A binder at this site had to satisfy two kinds of chemistry: largely nonpolar helical side chains and an exposed strand with backbone groups available for hydrogen bonding. The target was an IPT/TIG domain-containing protein from Actinoplanes missouriensis.

Target sequence: MRFAPGGSGDSTLAAYDAFSVTSCDDVTATAEGLDEPGRTLYASAGAACSAAFRDRPDLWAQAEDGLRRLESADPADFECFDDDARAMLAALVRIHHQSPGTRIVTAPEDSTAPTTCPRITAVEPDHGSLAGGETVVVTGVNLQEAESVDFGVTSVAAVPGPGGTTATVVTPAGDDPGWIDVSVSGYSWASIGAYEYREPSVTAAGSGSPVPEGG

Starting 68-residue minibinder: GLDIAIELTEEEAKEAIKAAKEAGETIKVYKAMRDGEPVYLLPIFGDDLGYLAEYDESFEDVTEELEN

Computed backbone of the complex, before any changes:
Amino acid sequence: MRFAPGGSGDSTLAAYDAFSVTSCDDVTATAEGLDEPGRTLYASAGAACSAAFRDRPDLWAQAEDGLRRLESADPADFECFDDDARAMLAALVRIHHQSPGTRIVTAPEDSTAPTTCPRITAVEPDHGSLAGGETVVVTGVNLQEAESVDFGVTSVAAVPGPGGTTATVVTPAGDDPGWIDVSVSGYSWASIGAYEYREPSVTAAGSGSPVPEGG
Amino acid sequence: GLDIAIELTEEEAKEAIKAAKEAGETIKVYKAMRDGEPVYLLPIFGDDLGYLAEYDESFEDVTEELEN
Repeated sequence: MRFAPGGSGDSTLAAYDAFSVTSCDDVTATAEGLDEPGRTLYASAGAACSAAFRDRPDLWAQAEDGLRRLESADPADFECFDDDARAMLAALVRIHHQSPGTRIVTAPEDSTAPTTCPRITAVEPDHGSLAGGETVVVTGVNLQEAESVDFGVTSVAAVPGPGGTTATVVTPAGDDPGWIDVSVSGYSWASIGAYEYREPSVTAAGSGSPVPEGG
Repeated sequence: GLDIAIELTEEEAKEAIKAAKEAGETIKVYKAMRDGEPVYLLPIFGDDLGYLAEYDESFEDVTEELEN
């Protein structure tokens, strides 16, 4: 289980995941155990989900009311995936307002990664020494606020580049050779097998011969 | 996140295309199959309808066909 941000984020990720795949009853059930503002967000999302996808048009009023109440919530109380959920809720309510009674459909999620969250998609170069200490560039989305990157379980500081699509890190030492996952620290959506730790080369190739004479 | 579209009948799709043309706006309508029947999808949020409707992957842009 990956670490989730503290506060309401510990419980809200499950509600977000349910909403992102239209498991509407699970959104509603999970929302009941949340603190505010997460409870209002995901109770409203569950209502909109049921109204749009589960033939419960009686629940549109609840969804709209909850969305309106969220206007006074402190933005600092929302994780990035909560912002994605709020955008989805807002889109559903807007469609209902503009085109009531129209059937709404949705596409499958590719990965469950919210578009509003920091995410690494690649590391360049994608390999290096077990000793660490090498500069690499991670590529991704929403990286402008990334403060650290996890190489497996080890966190290193990140220096975000312009535009939110890159960050520079100095690699940590690794434990064993092999491919590891790389993620923005604090976020569950890792780039699986994005970086390979290799044994340092111990053989100098100065002459190009397999058996050079030292000395 | 979610890509969101609304499902239209063929006649509703033709009306939506006509209304968009009269308003000077560009829209696209996609034909898909749902339970063996054709449906017409108008994107509202998101632009790539190739990923909509998890049980029907055959999306065909029929905007020009429906303009006639």

All complexes were computational models, and all outcomes were predictions drawn from them, not measurements. The binder's first strand initially paired with target R103, V105 and A107. Below, mutations always refer to the binder, and the incumbent is the best design up to that point.

The first candidate combined L41→M and A53→Y, whose original residues grazed target V105 and P108, respectively. Predicted affinity fell. M41 remained marginal and Y53 found no stable partner, so the larger ring apparently offered nothing useful.

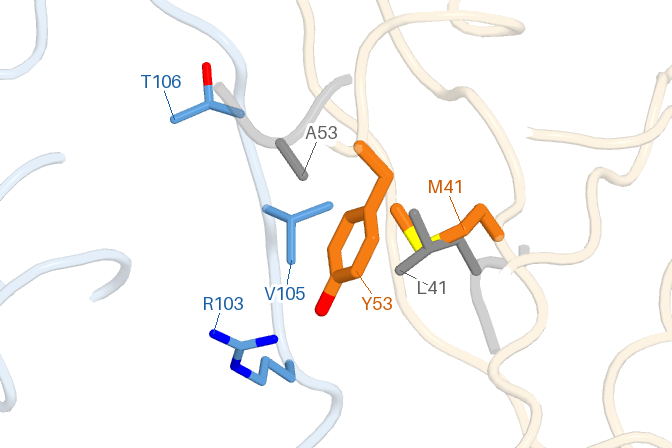
L41→M and A53→Y near target R103, V105 and T106, with old side chains gray, new ones orange and target residues blue. These views use one predicted model apiece and draw its polar contacts as dashes; the discussion ignores those that don't recur across predictions.

G1→S and I6→Q came next. The glycine had a backbone hydrogen bond to target Y16, and the isoleucine packed against target I95, T102 and I104. The pair was predicted to improve binding and became the incumbent. S1 added hydrogen bonds to target D84 and the T112 backbone, while Q6 traded the I104 contact for a hydrogen bond to T102. Either polar addition could have helped.

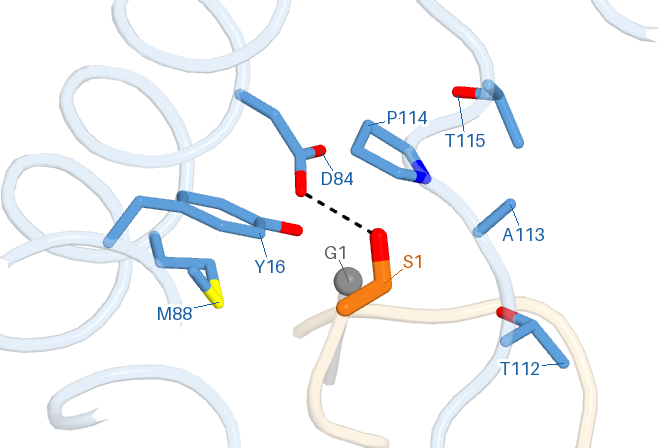
G1→S beside target Y16, D84 and T112.

A5→K and Q6→D altered the pairing strand, where A5 bonded to the backbone of target V105 and Q6 touched target I95 and T102. This candidate was expected to be a much weaker binder. It could not be placed reliably, leaving its contacts unknown, although charge beside a nonpolar surface may have been costly.

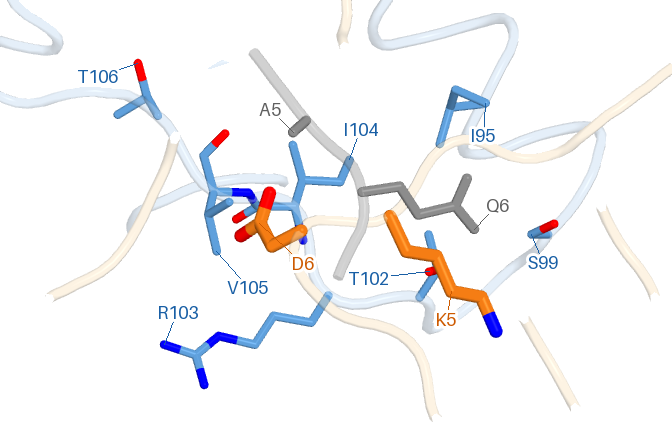
A5→K and Q6→D overlaid on the incumbent's pose, near target I95, T102 and V105.

D3→T and F45→Y changed a residue bonded through its backbone to target T106 and A107, and a ring resting on target A87, M88 and A91. Predicted affinity rose, and both were carried forward. T3 kept the A107 pairing. Y45 still packed on A87 and M88 but also hydrogen-bonded to target D84 and T115, a plausible source of the gain.

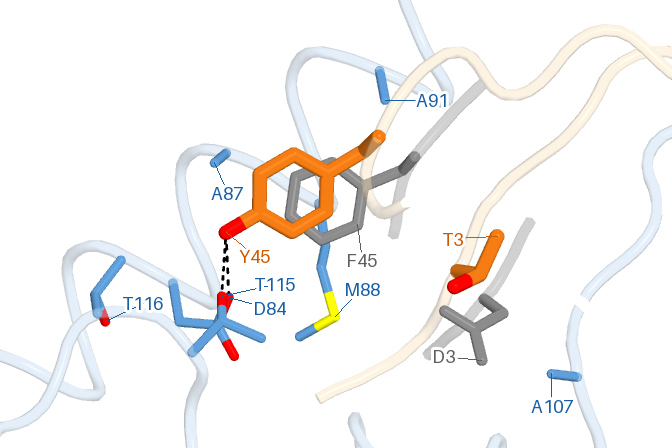
F45→Y and D3→T with target D84, A87, M88, A107 and T115.

S1→M and Q6→I replaced residues that in the incumbent hydrogen-bonded to target Y16 and D84, and to target S99, respectively. The combination was predicted to impair binding. The D84 and S99 bonds vanished without new packing from either residue, suggesting that these edges favored polar groups.

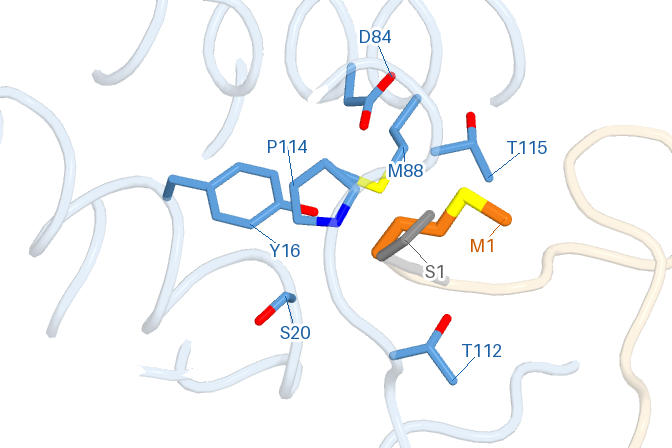
S1→M near target Y16 and D84.

I44→V shortened a side chain lying against target A91 and I95, while A53→P changed a loop residue without steady contacts. Together they were expected to enhance affinity and were retained. V44 still touched I95 and P53 had no steady partner, so contacts did not explain the gain; proline may have stiffened the loop.

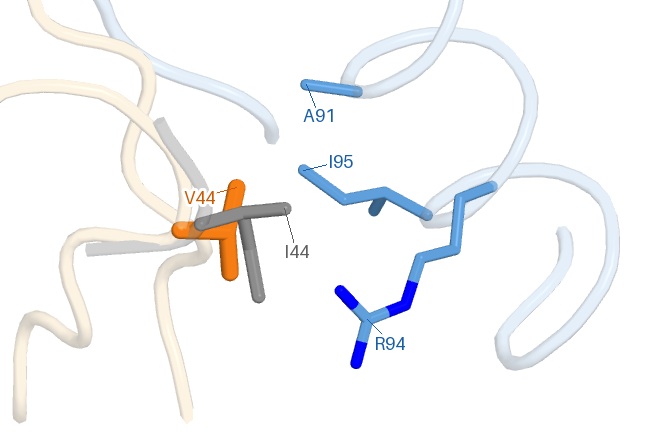
I44→V facing target A91, R94 and I95.

Q6→I was then paired with Y45→P. The glutamine had contacted target I95, S99 and T102, and the tyrosine target D84, A87 and M88. Predicted affinity fell sharply. I6 kept only I95, and P45 lost steady contact altogether. Proline probably did much of the damage, since it removed the ring and lacks the amide hydrogen used in strand pairing.

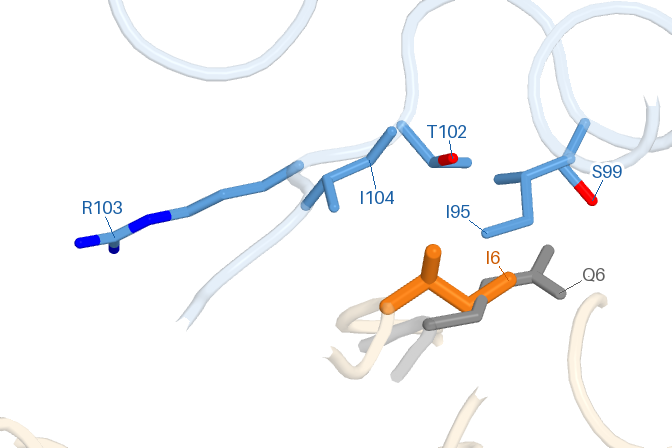
Q6→I beside target I95, S99 and T102.

Another candidate carried L2→R, P43→V and F59→P. Only L2 had steady contacts, with target S20, T22, M88 and T106. The result was expected to be a stronger binder and became the incumbent. R2 preserved that packing, reached target A107 and P108, and hydrogen-bonded to T106 and the S20 backbone. Its long stem and polar tip seemed to suit this mixed surface, though V43 and P59, still without contacts, might have contributed through the fold.

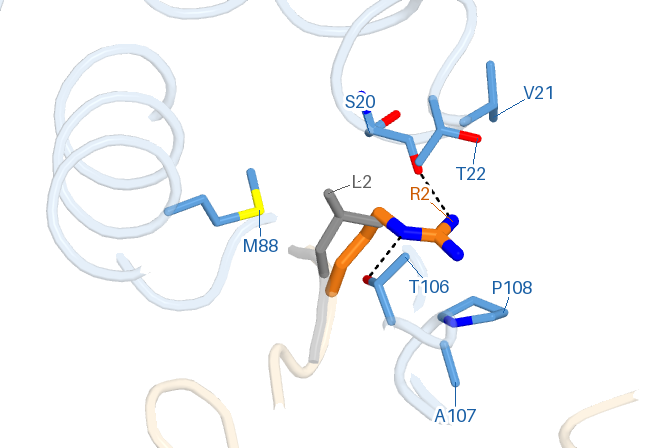
L2→R among target S20, T22, M88, T106, A107 and P108.

T3→R accompanied the reversions V44→I and Y45→F. T3 bonded through its backbone to target T106 and A107, V44 touched target A91 and I95, and Y45 hydrogen-bonded to target D84 and T115. The set was predicted to impair binding severely. R3 kept the pairing and I44 kept I95, but F45 packed without hydrogen bonds, and binder S1 also lost D84. This implicated the tyrosine hydroxyl without isolating it.

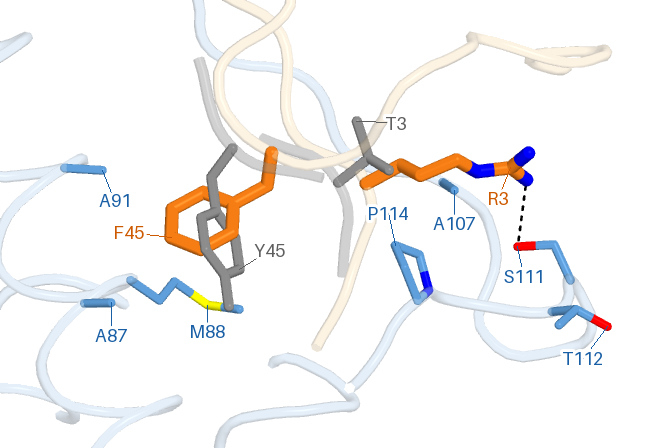
T3→R and Y45→F near target A87, M88 and A107.

Y45→E and L52→H exchanged the ring on target A87 and M88 and a leucine on target A107. They were expected to reduce affinity greatly. H52 hydrogen-bonded to the target T106 backbone, but E45 merely brushed target A87 and A91. A carboxylate probably suited neither this nonpolar patch nor the nearby acidic target D84.

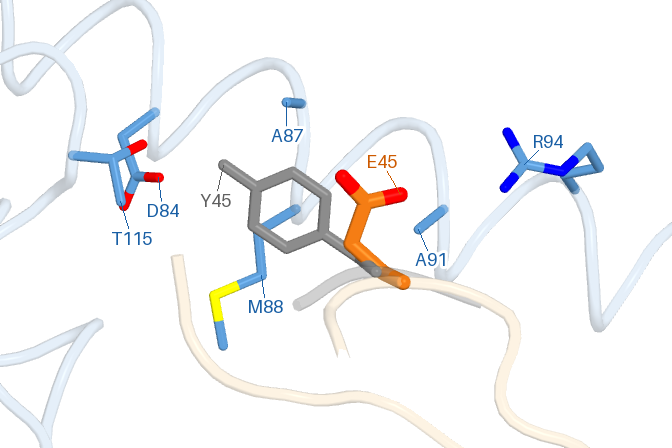
Y45→E near target D84, A87, M88 and A91.

I17→V, in a helix without steady target contact, was combined with L52→I at the contact with target A107. Predicted affinity was essentially unchanged, and the incumbent stayed. V17 remained off the interface and I52 shifted onto target V105, apparently an even exchange.

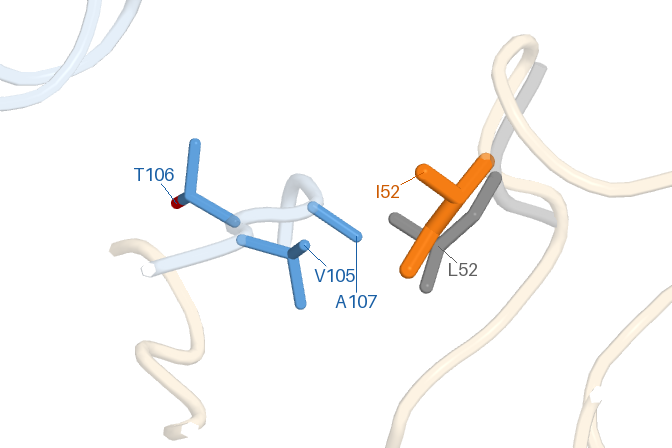
L52→I beside target V105, T106 and A107.

L52→I was also tried with E7→Y. L52 touched target A107, while E7 formed a salt bridge with target R103 and a backbone hydrogen bond to target T102. Predicted affinity dropped steeply. Y7 packed along target R103, I104 and V105 but lost both those bonds, and I52 made only glancing contact. Because L52→I had been tolerated earlier, the tyrosine was the likelier cause.

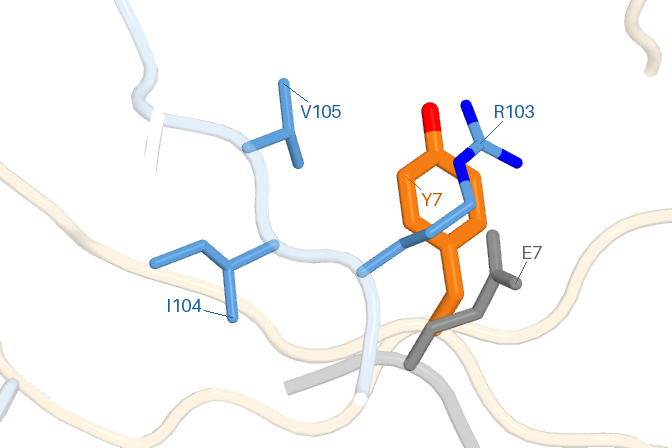
E7→Y against target R103, I104 and V105.

S1→A and E7→Q removed the hydroxyl bonded to target D84 and the charge paired with target R103. This candidate was expected to be a weaker binder. Both residues kept their backbone bonds, but those side-chain interactions disappeared. A new salt bridge from binder E54 to R103 apparently did not compensate.

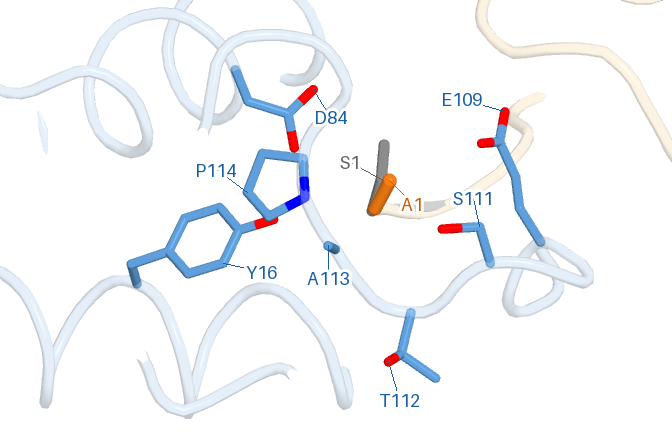
S1→A near target Y16, D84, E109 and T112.

I17→V and S58→P involved residues without steady target contacts. Binding was predicted to stay about the same. Neither replacement engaged the target, which probably explained the indifference.

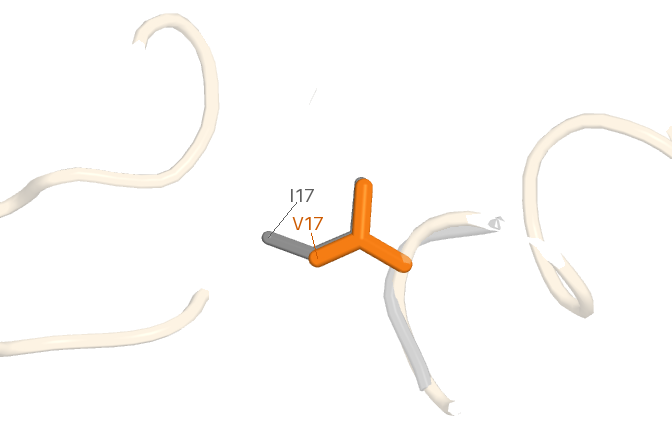
I17→V, with no target residue close enough to draw.

E15→A and I17→V likewise altered positions off the interface, both in the first helix. Predicted affinity held level, and neither was adopted. A15 and V17 made no steady contacts, so trimming them presumably mattered little.

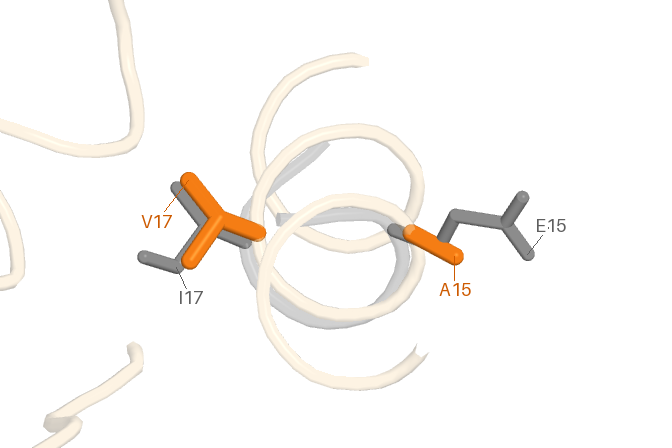
E15→A and I17→V, with no target residue close enough to draw.

The best design overall carried G1→S, L2→R, D3→T, I6→Q, P43→V, I44→V, F45→Y, A53→P and F59→P. Its interface was modeled with confidence, and it was expected to be a far stronger binder than the starting design.

Final sequence: SRTIAQELTEEEAKEAIKAAKEAGETIKVYKAMRDGEPVYLLVVYGDDLGYLPEYDESPEDVTEELEN

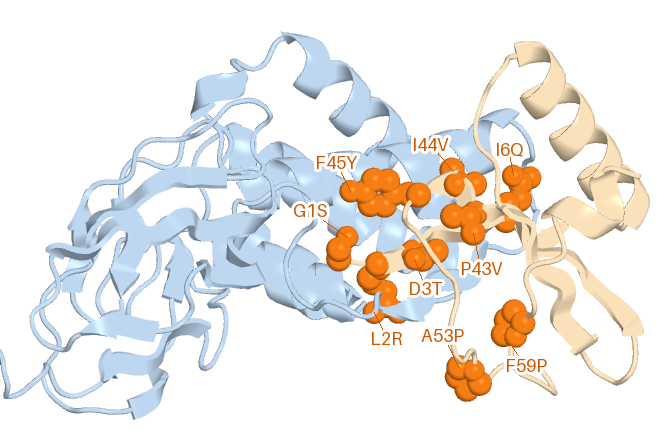
The final complex, with the target pale blue, the binder pale orange and side chains differing from the start as orange spheres.

The predictions favored a strand paired to the target through binder positions 3, 5 and 7, with nonpolar I4 and V44 covering target M88, A91, L92 and I95. Around this core they favored side chains that both packed and hydrogen-bonded: arginine at 2 for target S20 and T106, glutamine at 6 for target I95 and S99, and tyrosine at 45 for target A87, M88, D84 and T115. Serine at 1 suited target D84, and glutamate at 7 suited target R103. Although mutations were always tested in groups, the models argued against stripping these polar groups, introducing charges at 5 and 6 together, or replacing the ring at 45 with proline or glutamate.